Designing a nanobody against an archaeal DUF424 family protein

The target is an archaeal protein of the DUF424 family, or possibly one domain of it.

Target sequence: MSKQKEMYIKEHNLDSGLMVAVCDTELVGKCFVDGELKLEITEGFYKGEEVTEREVIASLKLATIANLVGKRAIKCAVDNNFIADANVIFVDGVPHAQMVKF

The binder is a 124-residue nanobody, which begins as: QVQLVESGGGLVQAGGSLTLSCVASGRTAIINIAGWFRQAPGKEREFVAAIFRNGGSTNYADSVKGRFTISRDDAKNTVYLQMNSLKPEETAVYYCAALGLFDGPSDGNPFQYWGQGTQVTVSS

Here is the predicted structure of the unmutated complex.
């Protein structure tokens, strides 16, 4: 099996739900700036379990809130209707979106 | 960094209507999602409605769908909640809340920025 990792997922508990942070593996530790927007992909928030697309989908079904960053994470979420394409923003060419499901 | 101020609360009869307003100030460019939560006496705070900055997607609690409408005016940095057909059990403090583009949860809270709340009282 290829060791090229697709994504990280890290779960964060809320008082009344689950927050997940999903990022493409190669983005961890990087910072992107575009005007007053600063996207910082910290290990503490994003670096959790290395996961497949199927595992991301399963976690997003359970999540109340999600932050997703990177081409693979965003494509996965858009293709599976967790986020609208219109809600995707780009910071220095890096796509980012949030999902909210109450 | 971001301040939220609610207004428009008050006393209304059951079946009546109110419009709540939430004015944002400070670093408003970072706000991605804004919305409303409410807390009735003796109960936990609950989600009411949210609206995305881009695309205008909305999300509503099941209990208010069809009666409440969330909207925004970007020129005024204001989010509105139109509440119609109000019920006595909707008596609560209503809080404006916002989530920044890159914010995660803090202290178990789903949103990062909160107003002080506005009282809505629905009489029988």
């Amino acid at each position: 099996m290829s060791k090229q990792k697709e994504m990280y997922i890290k779960e964060h508990n809320l008082d009344s739900g689950l927050m997940v942070a999903v990022c493409d593996t190669e983005l961890v530790g990087k910072c992107f700036v575009d005007g007053e927007l600063k996207l910082e992909i910290t290990e503490g928030f994003y670096k959790g379990e290395e996961v497949t697309e199927r595992e991301v989908i399963a976690s997003l079904k359970l999540a109340t809130i999600a932050n997703l960053v990177g081409k693979r994470a965003i494509k996965c979420a858009v293709d599976n209707n967790f986020i609208a394409d219109a809600n995707v923003i780009f910071v220095d060419g890096v796509p980012h979106a949030q999902m909210v499901k109450f | 960094q971001v301040q939220l101020v609610e207004s428009g609360g008050g006393l209304v009869q059951a079946g009546g209507s109110l419009t709540l307003s939430c004015v944002a100030s400070g670093r408003t460019a970072i706000i991605n999602i804004a919305g409303w939560f409410r807390q009735a006496p003796g109960k936990e705070r609950e989600f009411v409605a949210a609206i995305f900055r881009n695309g205008g997607s909305t999300n509503y609690a099941d209990s208010v769908k069809g009666r409440f409408t969330i909207s925004r005016d970007d020129a005024k940095n204001t989010v509105y909640l139109q509440m119609n057909s109000l019920k006595p059990e909707e008596t609560a403090v209503y809080y404006c809340a916002a989530l920044g583009l890159f914010d995660g949860p803090s202290d178990g809270n789903p949103f990062q920025y909160w107003g002080q709340g506005t009282q809505v009282t629905v009489s029988s």

The site consists mostly of strands, with a few helix and loop residues. It mixes hydrophobic target side chains, such as Leu37, Phe45, Ile89, Val100 and Phe102, with polar ones, such as Asn87, His96 and Gln98. The nanobody meets it with its three binding loops, CDR1 to CDR3, and part of its framework. Numbering is sequential along each chain and follows no antibody scheme.

All structures and outcomes here come from computed predictions, not from measurements of binding. Each step edits the working design, the best nanobody so far, and is compared with it.

Step 1. Editing Leu101 to Glu in CDR3 sends computed binding far down. The leucine packs against the target's Leu37 and Ile89, and its backbone hydrogen-bonds to the target's His96 and Gln98. With glutamate, no reliable pose emerges, plausibly because a charge is costly to bury among hydrophobic side chains. Leucine stays.

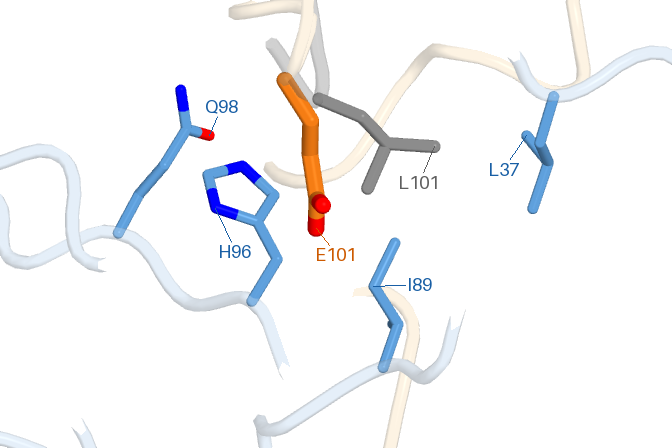
Leu101 to Glu near the target's Leu37, Ile89, His96 and Gln98, with the old side chain gray, the new one orange and target residues blue. Only one of the repeated predictions is pictured each time, with dashes for its possible hydrogen bonds; some don't hold up in repeat predictions, and the text doesn't count them.

Step 2. With Ile33 to Trp in CDR1, computed binding goes up. Both side chains rest on the target's Val100, but tryptophan also hydrogen-bonds to the backbone of the target's Gln98. Its ring offers both a broad nonpolar face and an NH donor, which apparently outweighs the loss of backbone hydrogen bonds from the binder's Leu101. Trp33 joins the working design.

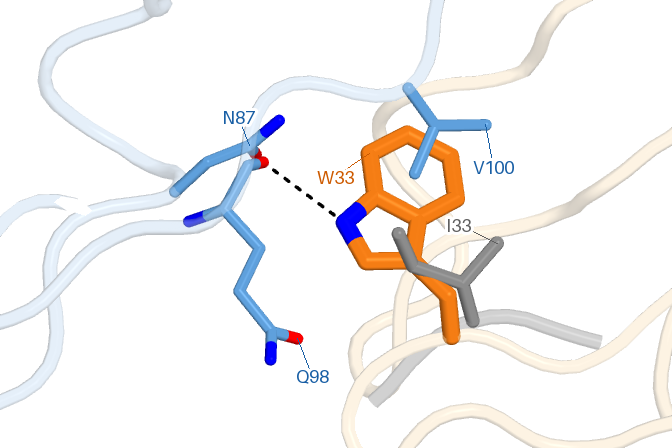
Ile33 to Trp, with the target's Asn87, Gln98 and Val100.

Step 3. Phe52 to Tyr in CDR2, together with Gly100 to Phe in CDR3, takes computed binding sharply down. Tyrosine adds a hydrogen bond to the backbone of the target's Asn87, and position 100 keeps its bond to the target's Gln98. However, the binder's Trp33 and Asn59 lose their bonds to the target backbone. The pair is dropped, with neither edit singled out as the cause.

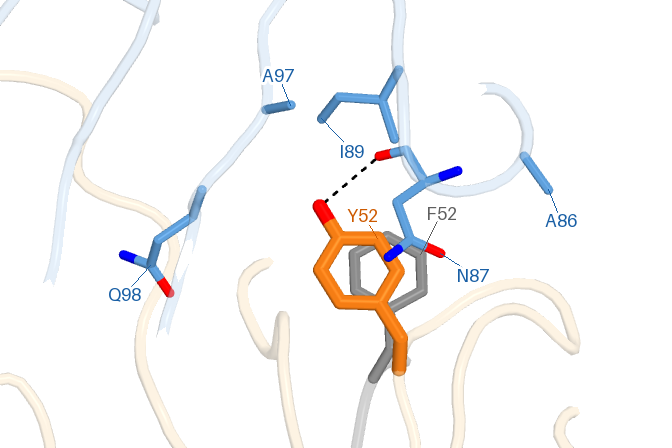
Phe52 to Tyr, with the target's Asn87, Ile89 and Gln98.

Step 4. Computed binding goes up with Leu101 to Ile and Asp103 to Pro, both in CDR3. Isoleucine preserves the packing on the target's Leu37, Ile89 and His96. In the current pose, aspartate hydrogen-bonds to the target's Thr42 and touches its Phe45; proline instead lies against the target's Phe45 and Asn67. Proline may stiffen the loop and suit an aromatic neighbor, though the edits are not tested apart here. Both are kept.

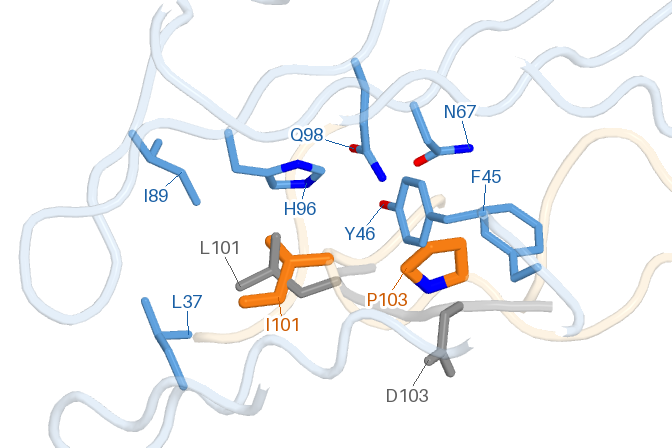
Leu101 to Ile and Asp103 to Pro, with the target's Leu37, Phe45, Asn67, Ile89 and His96.

Step 5. Arg27 to His in CDR1 leaves computed binding about level. Either residue hydrogen-bonds to the backbone of the target's Glu36, so arginine's length and charge seem unnecessary. The working design retains Arg27.

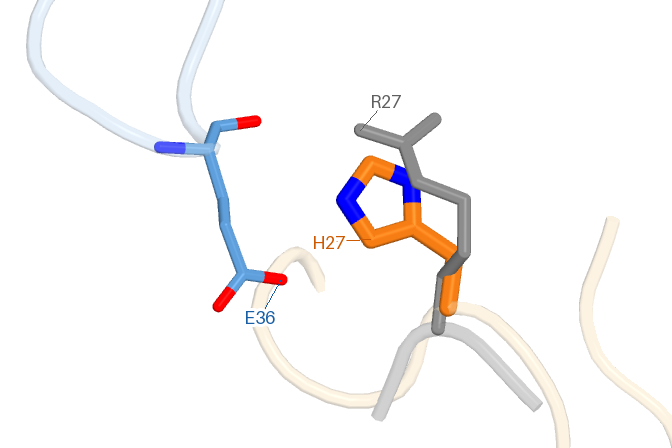
Arg27 to His beside the target's Glu36.

Step 6. When Phe102 to Asn is made in CDR3, computed binding goes up. By now the phenylalanine only grazes the target's Lys38 and Leu39. Asparagine hydrogen-bonds to the backbone of the target's Lys38 and Glu40, and the binder's Asn32 gains a bond to the target's His96. A small amide probably suits this exposed backbone better than a loosely packed ring. Asn102 is carried forward.

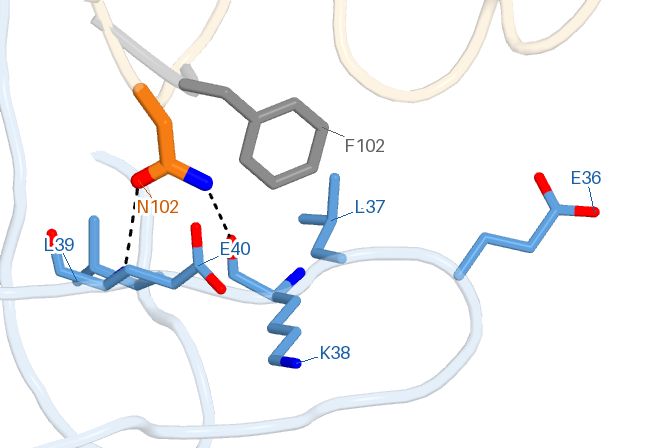
Phe102 to Asn along the target's Lys38, Leu39 and Glu40.

Step 7. Returning Ile101 to Leu barely moves computed binding. The side chain still packs on the target's Leu37 and trades the target's His96 for its Leu39. Either aliphatic shape seems acceptable, which hints that proline supplies the gain in step 4. Isoleucine remains.

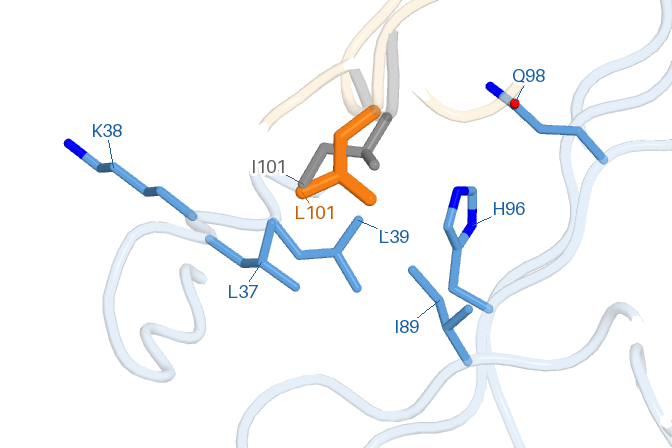
Ile101 to Leu, with the target's Leu37, Leu39 and His96.

Step 8. Computed binding holds steady after Gly104 to Phe in CDR3. Glycine just brushes the target's Phe45, and the new ring finds no lasting partner. The binder's Pro105 gains packing while its Ser106 loses a hydrogen bond, perhaps an even trade. The edit is not adopted.

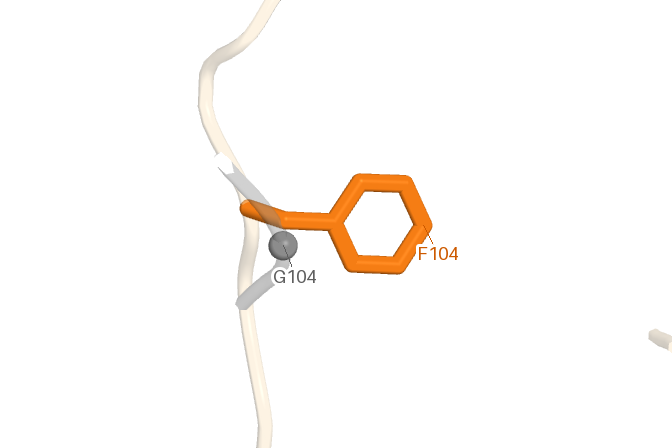
Gly104 to Phe, with no target residue near enough to draw.

Step 9. Two CDR1 edits, Asn32 to Lys and Trp33 to Val, drive computed binding far down. Asparagine hydrogen-bonds to the target's His96 and Gln98, whereas lysine only leans on the target's Ile89. Valine still touches the target's Val100 but has no side-chain donor for the Gln98 backbone. Losing these polar contacts together is the likely cost, and both edits are discarded.

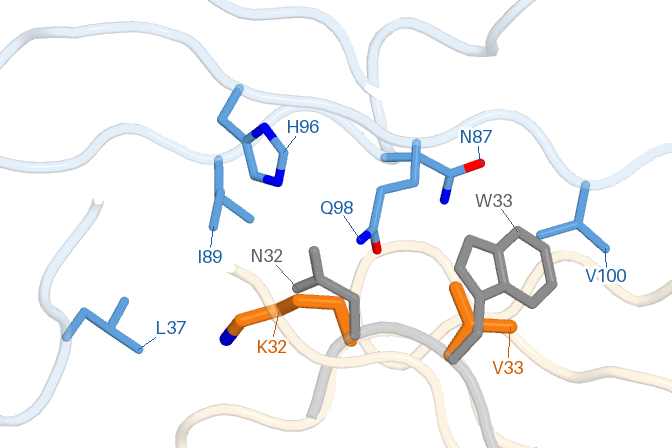
Asn32 to Lys and Trp33 to Val, with the target's Ile89, His96, Gln98 and Val100.

Step 10. Gly100 to Asn with Phe111 to Tyr, both in CDR3, brings computed binding down steeply. Position 100 keeps its backbone bond to the target's Gln98. Phe111 packs on the target's Ile65, Val100 and Phe102, but tyrosine leaves the last two and touches the target's Met19. The binder's Asn32 and Trp33 each lose a hydrogen bond. A hydroxyl may sit poorly in this nonpolar patch, though either edit could be responsible. Neither is kept.

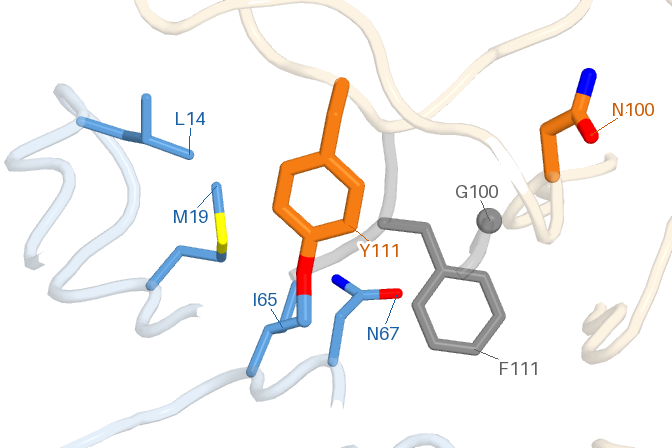
Phe111 to Tyr and Gly100 to Asn, with the old binder overlaid on the new pose, near the target's Leu14, Met19, Ile65 and Asn67.

Step 11. After Leu99 to Ile in CDR3, computed binding goes down by a large margin. Leucine packs on the target's Gln98, which isoleucine hardly reaches, and the binder's Trp33 and Asn59 lose their bonds to the target backbone. Moving the side chain's branch closer to the main chain may spoil a close fit. Leu99 stays.

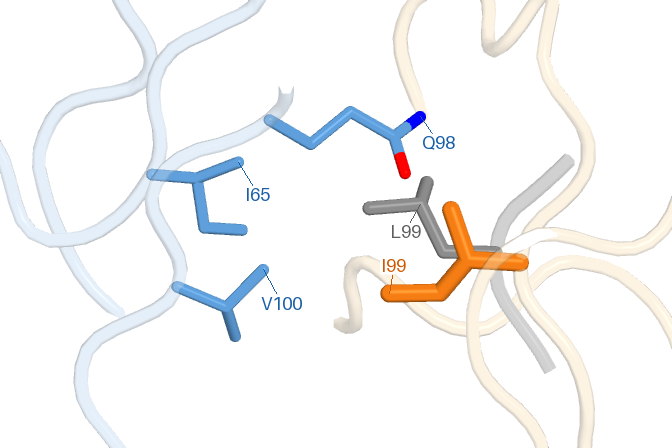
Leu99 to Ile, with the target's Ile65, Gln98 and Val100.

Step 12. Asn59 to Lys in CDR2 moves computed binding down. Asparagine hydrogen-bonds to the backbone of the target's Val100; lysine merely skims that residue, and the binder's Trp33 loses its bond to the target's Gln98. A short amide seems to fit here in a way that a long, charged chain does not. The edit is set aside.

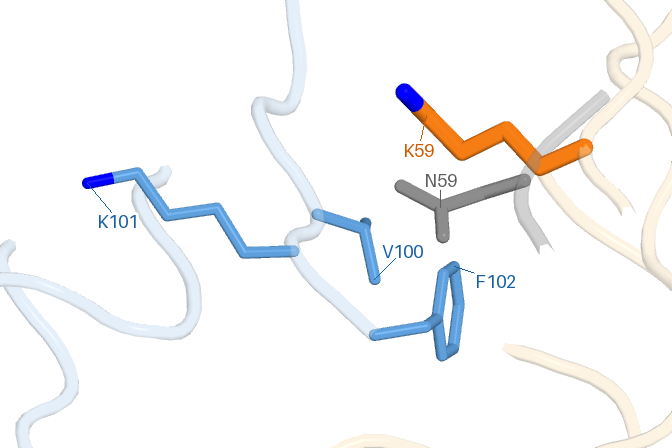
Asn59 to Lys, with the target's Val100, Lys101 and Phe102.

Step 13. Computed binding goes down with Ile30 to Asn in CDR1 and Pro103 to Arg in CDR3. Asn30 replaces a faint contact with a hydrogen bond to the backbone of the target's Lys38. Arginine keeps the packing on the target's Phe45 but swaps the target's Asn67 for its Met19. Losing proline's rigidity could matter, although the contacts give no clear answer. Both edits are dropped.

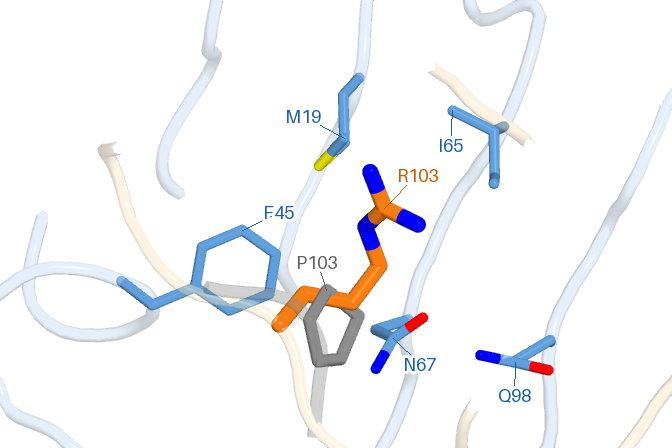
Pro103 to Arg, with the target's Met19, Phe45 and Asn67.

Step 14. For Arg27 to Thr, computed binding is essentially unchanged. Threonine loses the hydrogen bond to the target's Glu36 backbone and makes no other stable contact, suggesting that this bond contributes little. Arg27 remains.

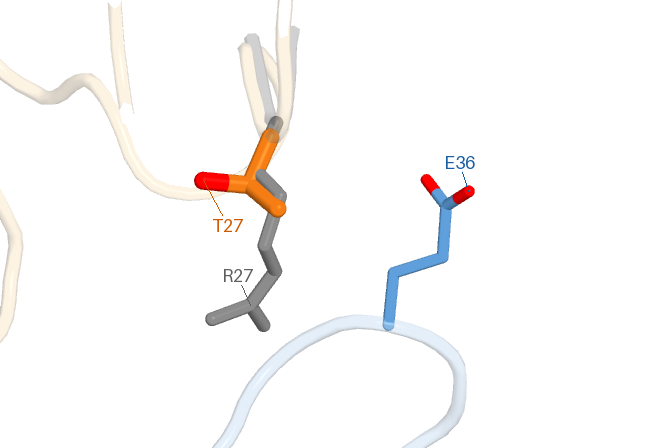
Arg27 to Thr beside the target's Glu36.

Step 15. Asn54 to Ser in CDR2, paired with Gly100 to His in CDR3, keeps computed binding about where it is. Position 54 has no persistent target contact either way, and histidine preserves the backbone bond to the target's Gln98. Position 100 can therefore carry a side chain, at least in this pairing. The working design is unchanged.

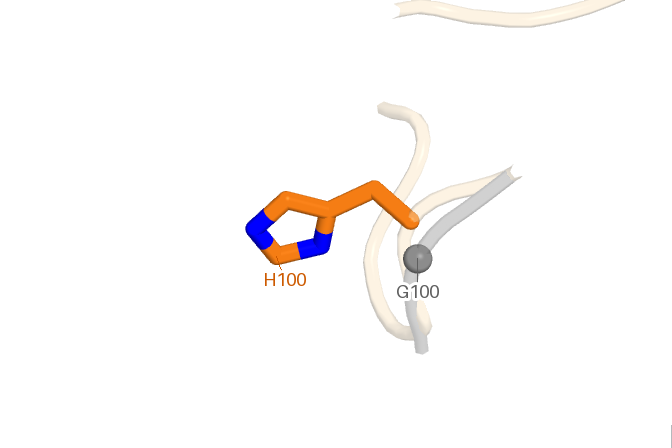
Gly100 to His, with no target residue within drawing range.

Step 16. With Phe52 to Leu and Pro103 to Glu, computed binding goes down. Leucine keeps contact with the target's Asn87 but not its Ile89. Position 103 trades packing on the target's Phe45 for backbone hydrogen bonds to the target's Asn67 and Gln98. The pose shifts, and the binder's Asn32 loses its bond to the target's His96. Either lost ring might explain the decline, and neither edit is kept.

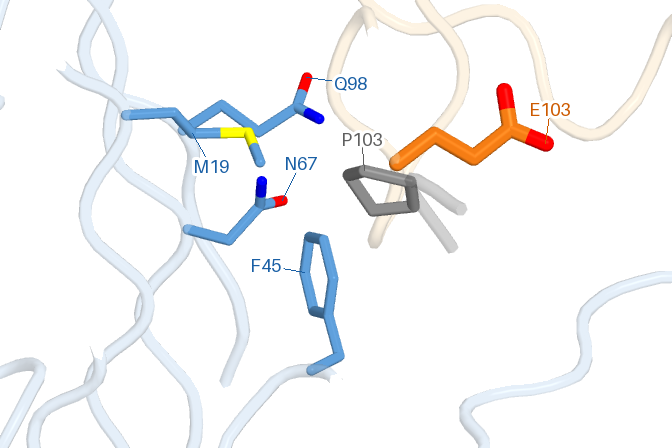
Pro103 to Glu, with the target's Met19, Phe45, Asn67 and Gln98.

Step 17. Phe52 to Tyr, this time with Gly104 to Asp, sends computed binding up. Tyrosine adds a hydrogen bond to the backbone of the target's Asn87 and gives up the target's Ile89, which the binder's Arg53 now covers. Aspartate has no stable target contact, but the neighboring binder prolines gain packing on the target's Met19 and His12. Both edits are kept, and the credit cannot be divided. The result casts suspicion on Phe100 in step 3, although the surrounding sequence has since changed.

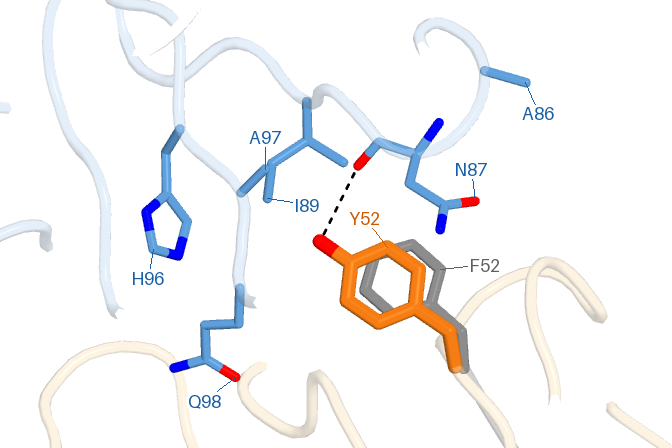
Phe52 to Tyr, with the target's Asn87, Ile89, His96 and Gln98.

Step 18. Leu99 to Pro pulls computed binding far down. Proline still touches the target's Gln98 but loses its Ile65, and the binder's Trp33 no longer bonds to the target backbone. As with isoleucine, a different shape here seems to unsettle neighboring contacts. Leucine is retained.

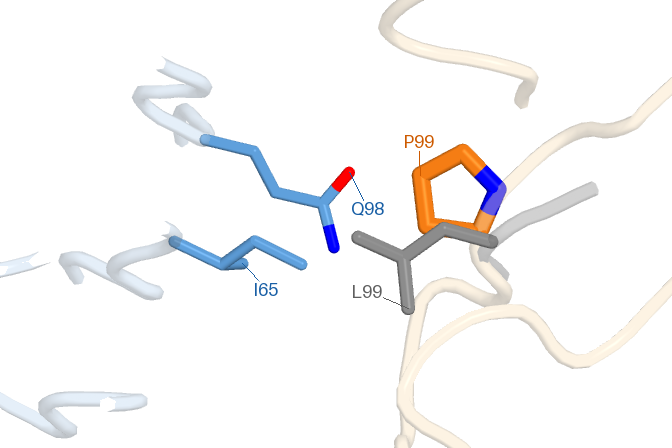
Leu99 to Pro, with the target's Ile65 and Gln98.

Step 19. On editing Asn59 to Asp, computed binding goes down. Aspartate rests on the target's Phe102 and loses the bond to its Val100 backbone, while the binder's Trp33 again loses its bond to the target's Gln98. Aspartate has asparagine's size but lacks its NH2 donor. Since lysine also fares worse, the neutral amide is probably what matters. Asn59 stays.

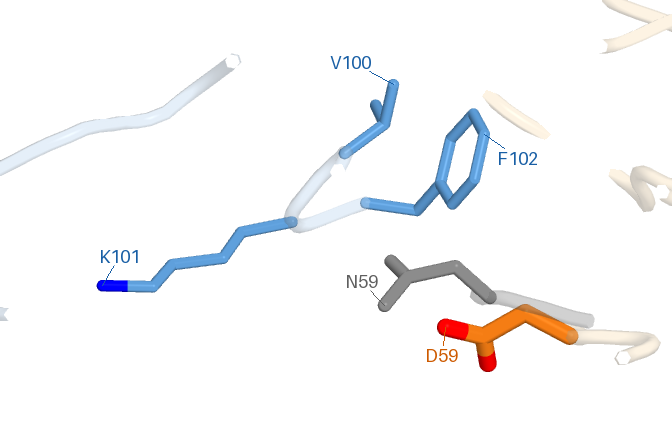
Asn59 to Asp, with the target's Val100, Lys101 and Phe102.

The best design overall is the one from step 17, which carries Trp33, Tyr52, Ile101, Asn102, Pro103 and Asp104. Its computed binding is far above that of the starting nanobody, and its interface is predicted with confidence.

Final sequence: QVQLVESGGGLVQAGGSLTLSCVASGRTAIINWAGWFRQAPGKEREFVAAIYRNGGSTNYADSVKGRFTISRDDAKNTVYLQMNSLKPEETAVYYCAALGINPDPSDGNPFQYWGQGTQVTVSS

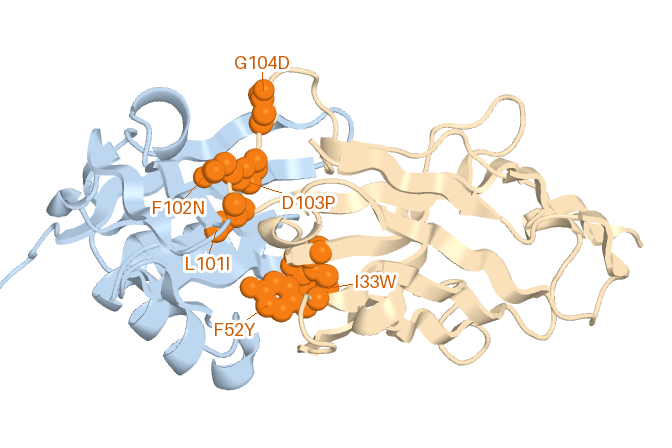
The final complex, with the target pale blue, the binder pale orange and side chains that differ from the start as orange spheres.

The predictions favor a binder that hydrogen-bonds along the target strand running from His96 to Val100. On the nanobody, that means a short amide at positions 32 and 59, tryptophan at 33 and the backbone of 100. Every step that breaks the bond from binder Trp33 to target Gln98 lowers computed binding. Asparagine at binder position 102 is also favored, reaching the backbone of the target's Lys38 and Glu40, and tyrosine at 52 appears to suit the target's Asn87.

Around these bonds, the predictions favor well-fitted nonpolar side chains. Binder Leu99 lies on the target's Ile65 and Gln98, isoleucine or leucine at 101 on the target's Leu37, and Pro103 on the target's Phe45. The binder's Phe37, Phe47 and Phe111 gather around the target's Phe102, though none is tested alone. Binder positions 27, 54 and 104 look tolerant. The predictions argue against glutamate at 101, either charge at 59 and reshaping Leu99, even to isoleucine; less firmly, since the evidence comes from paired edits, they argue against replacing Asn32, Pro103 or Phe111.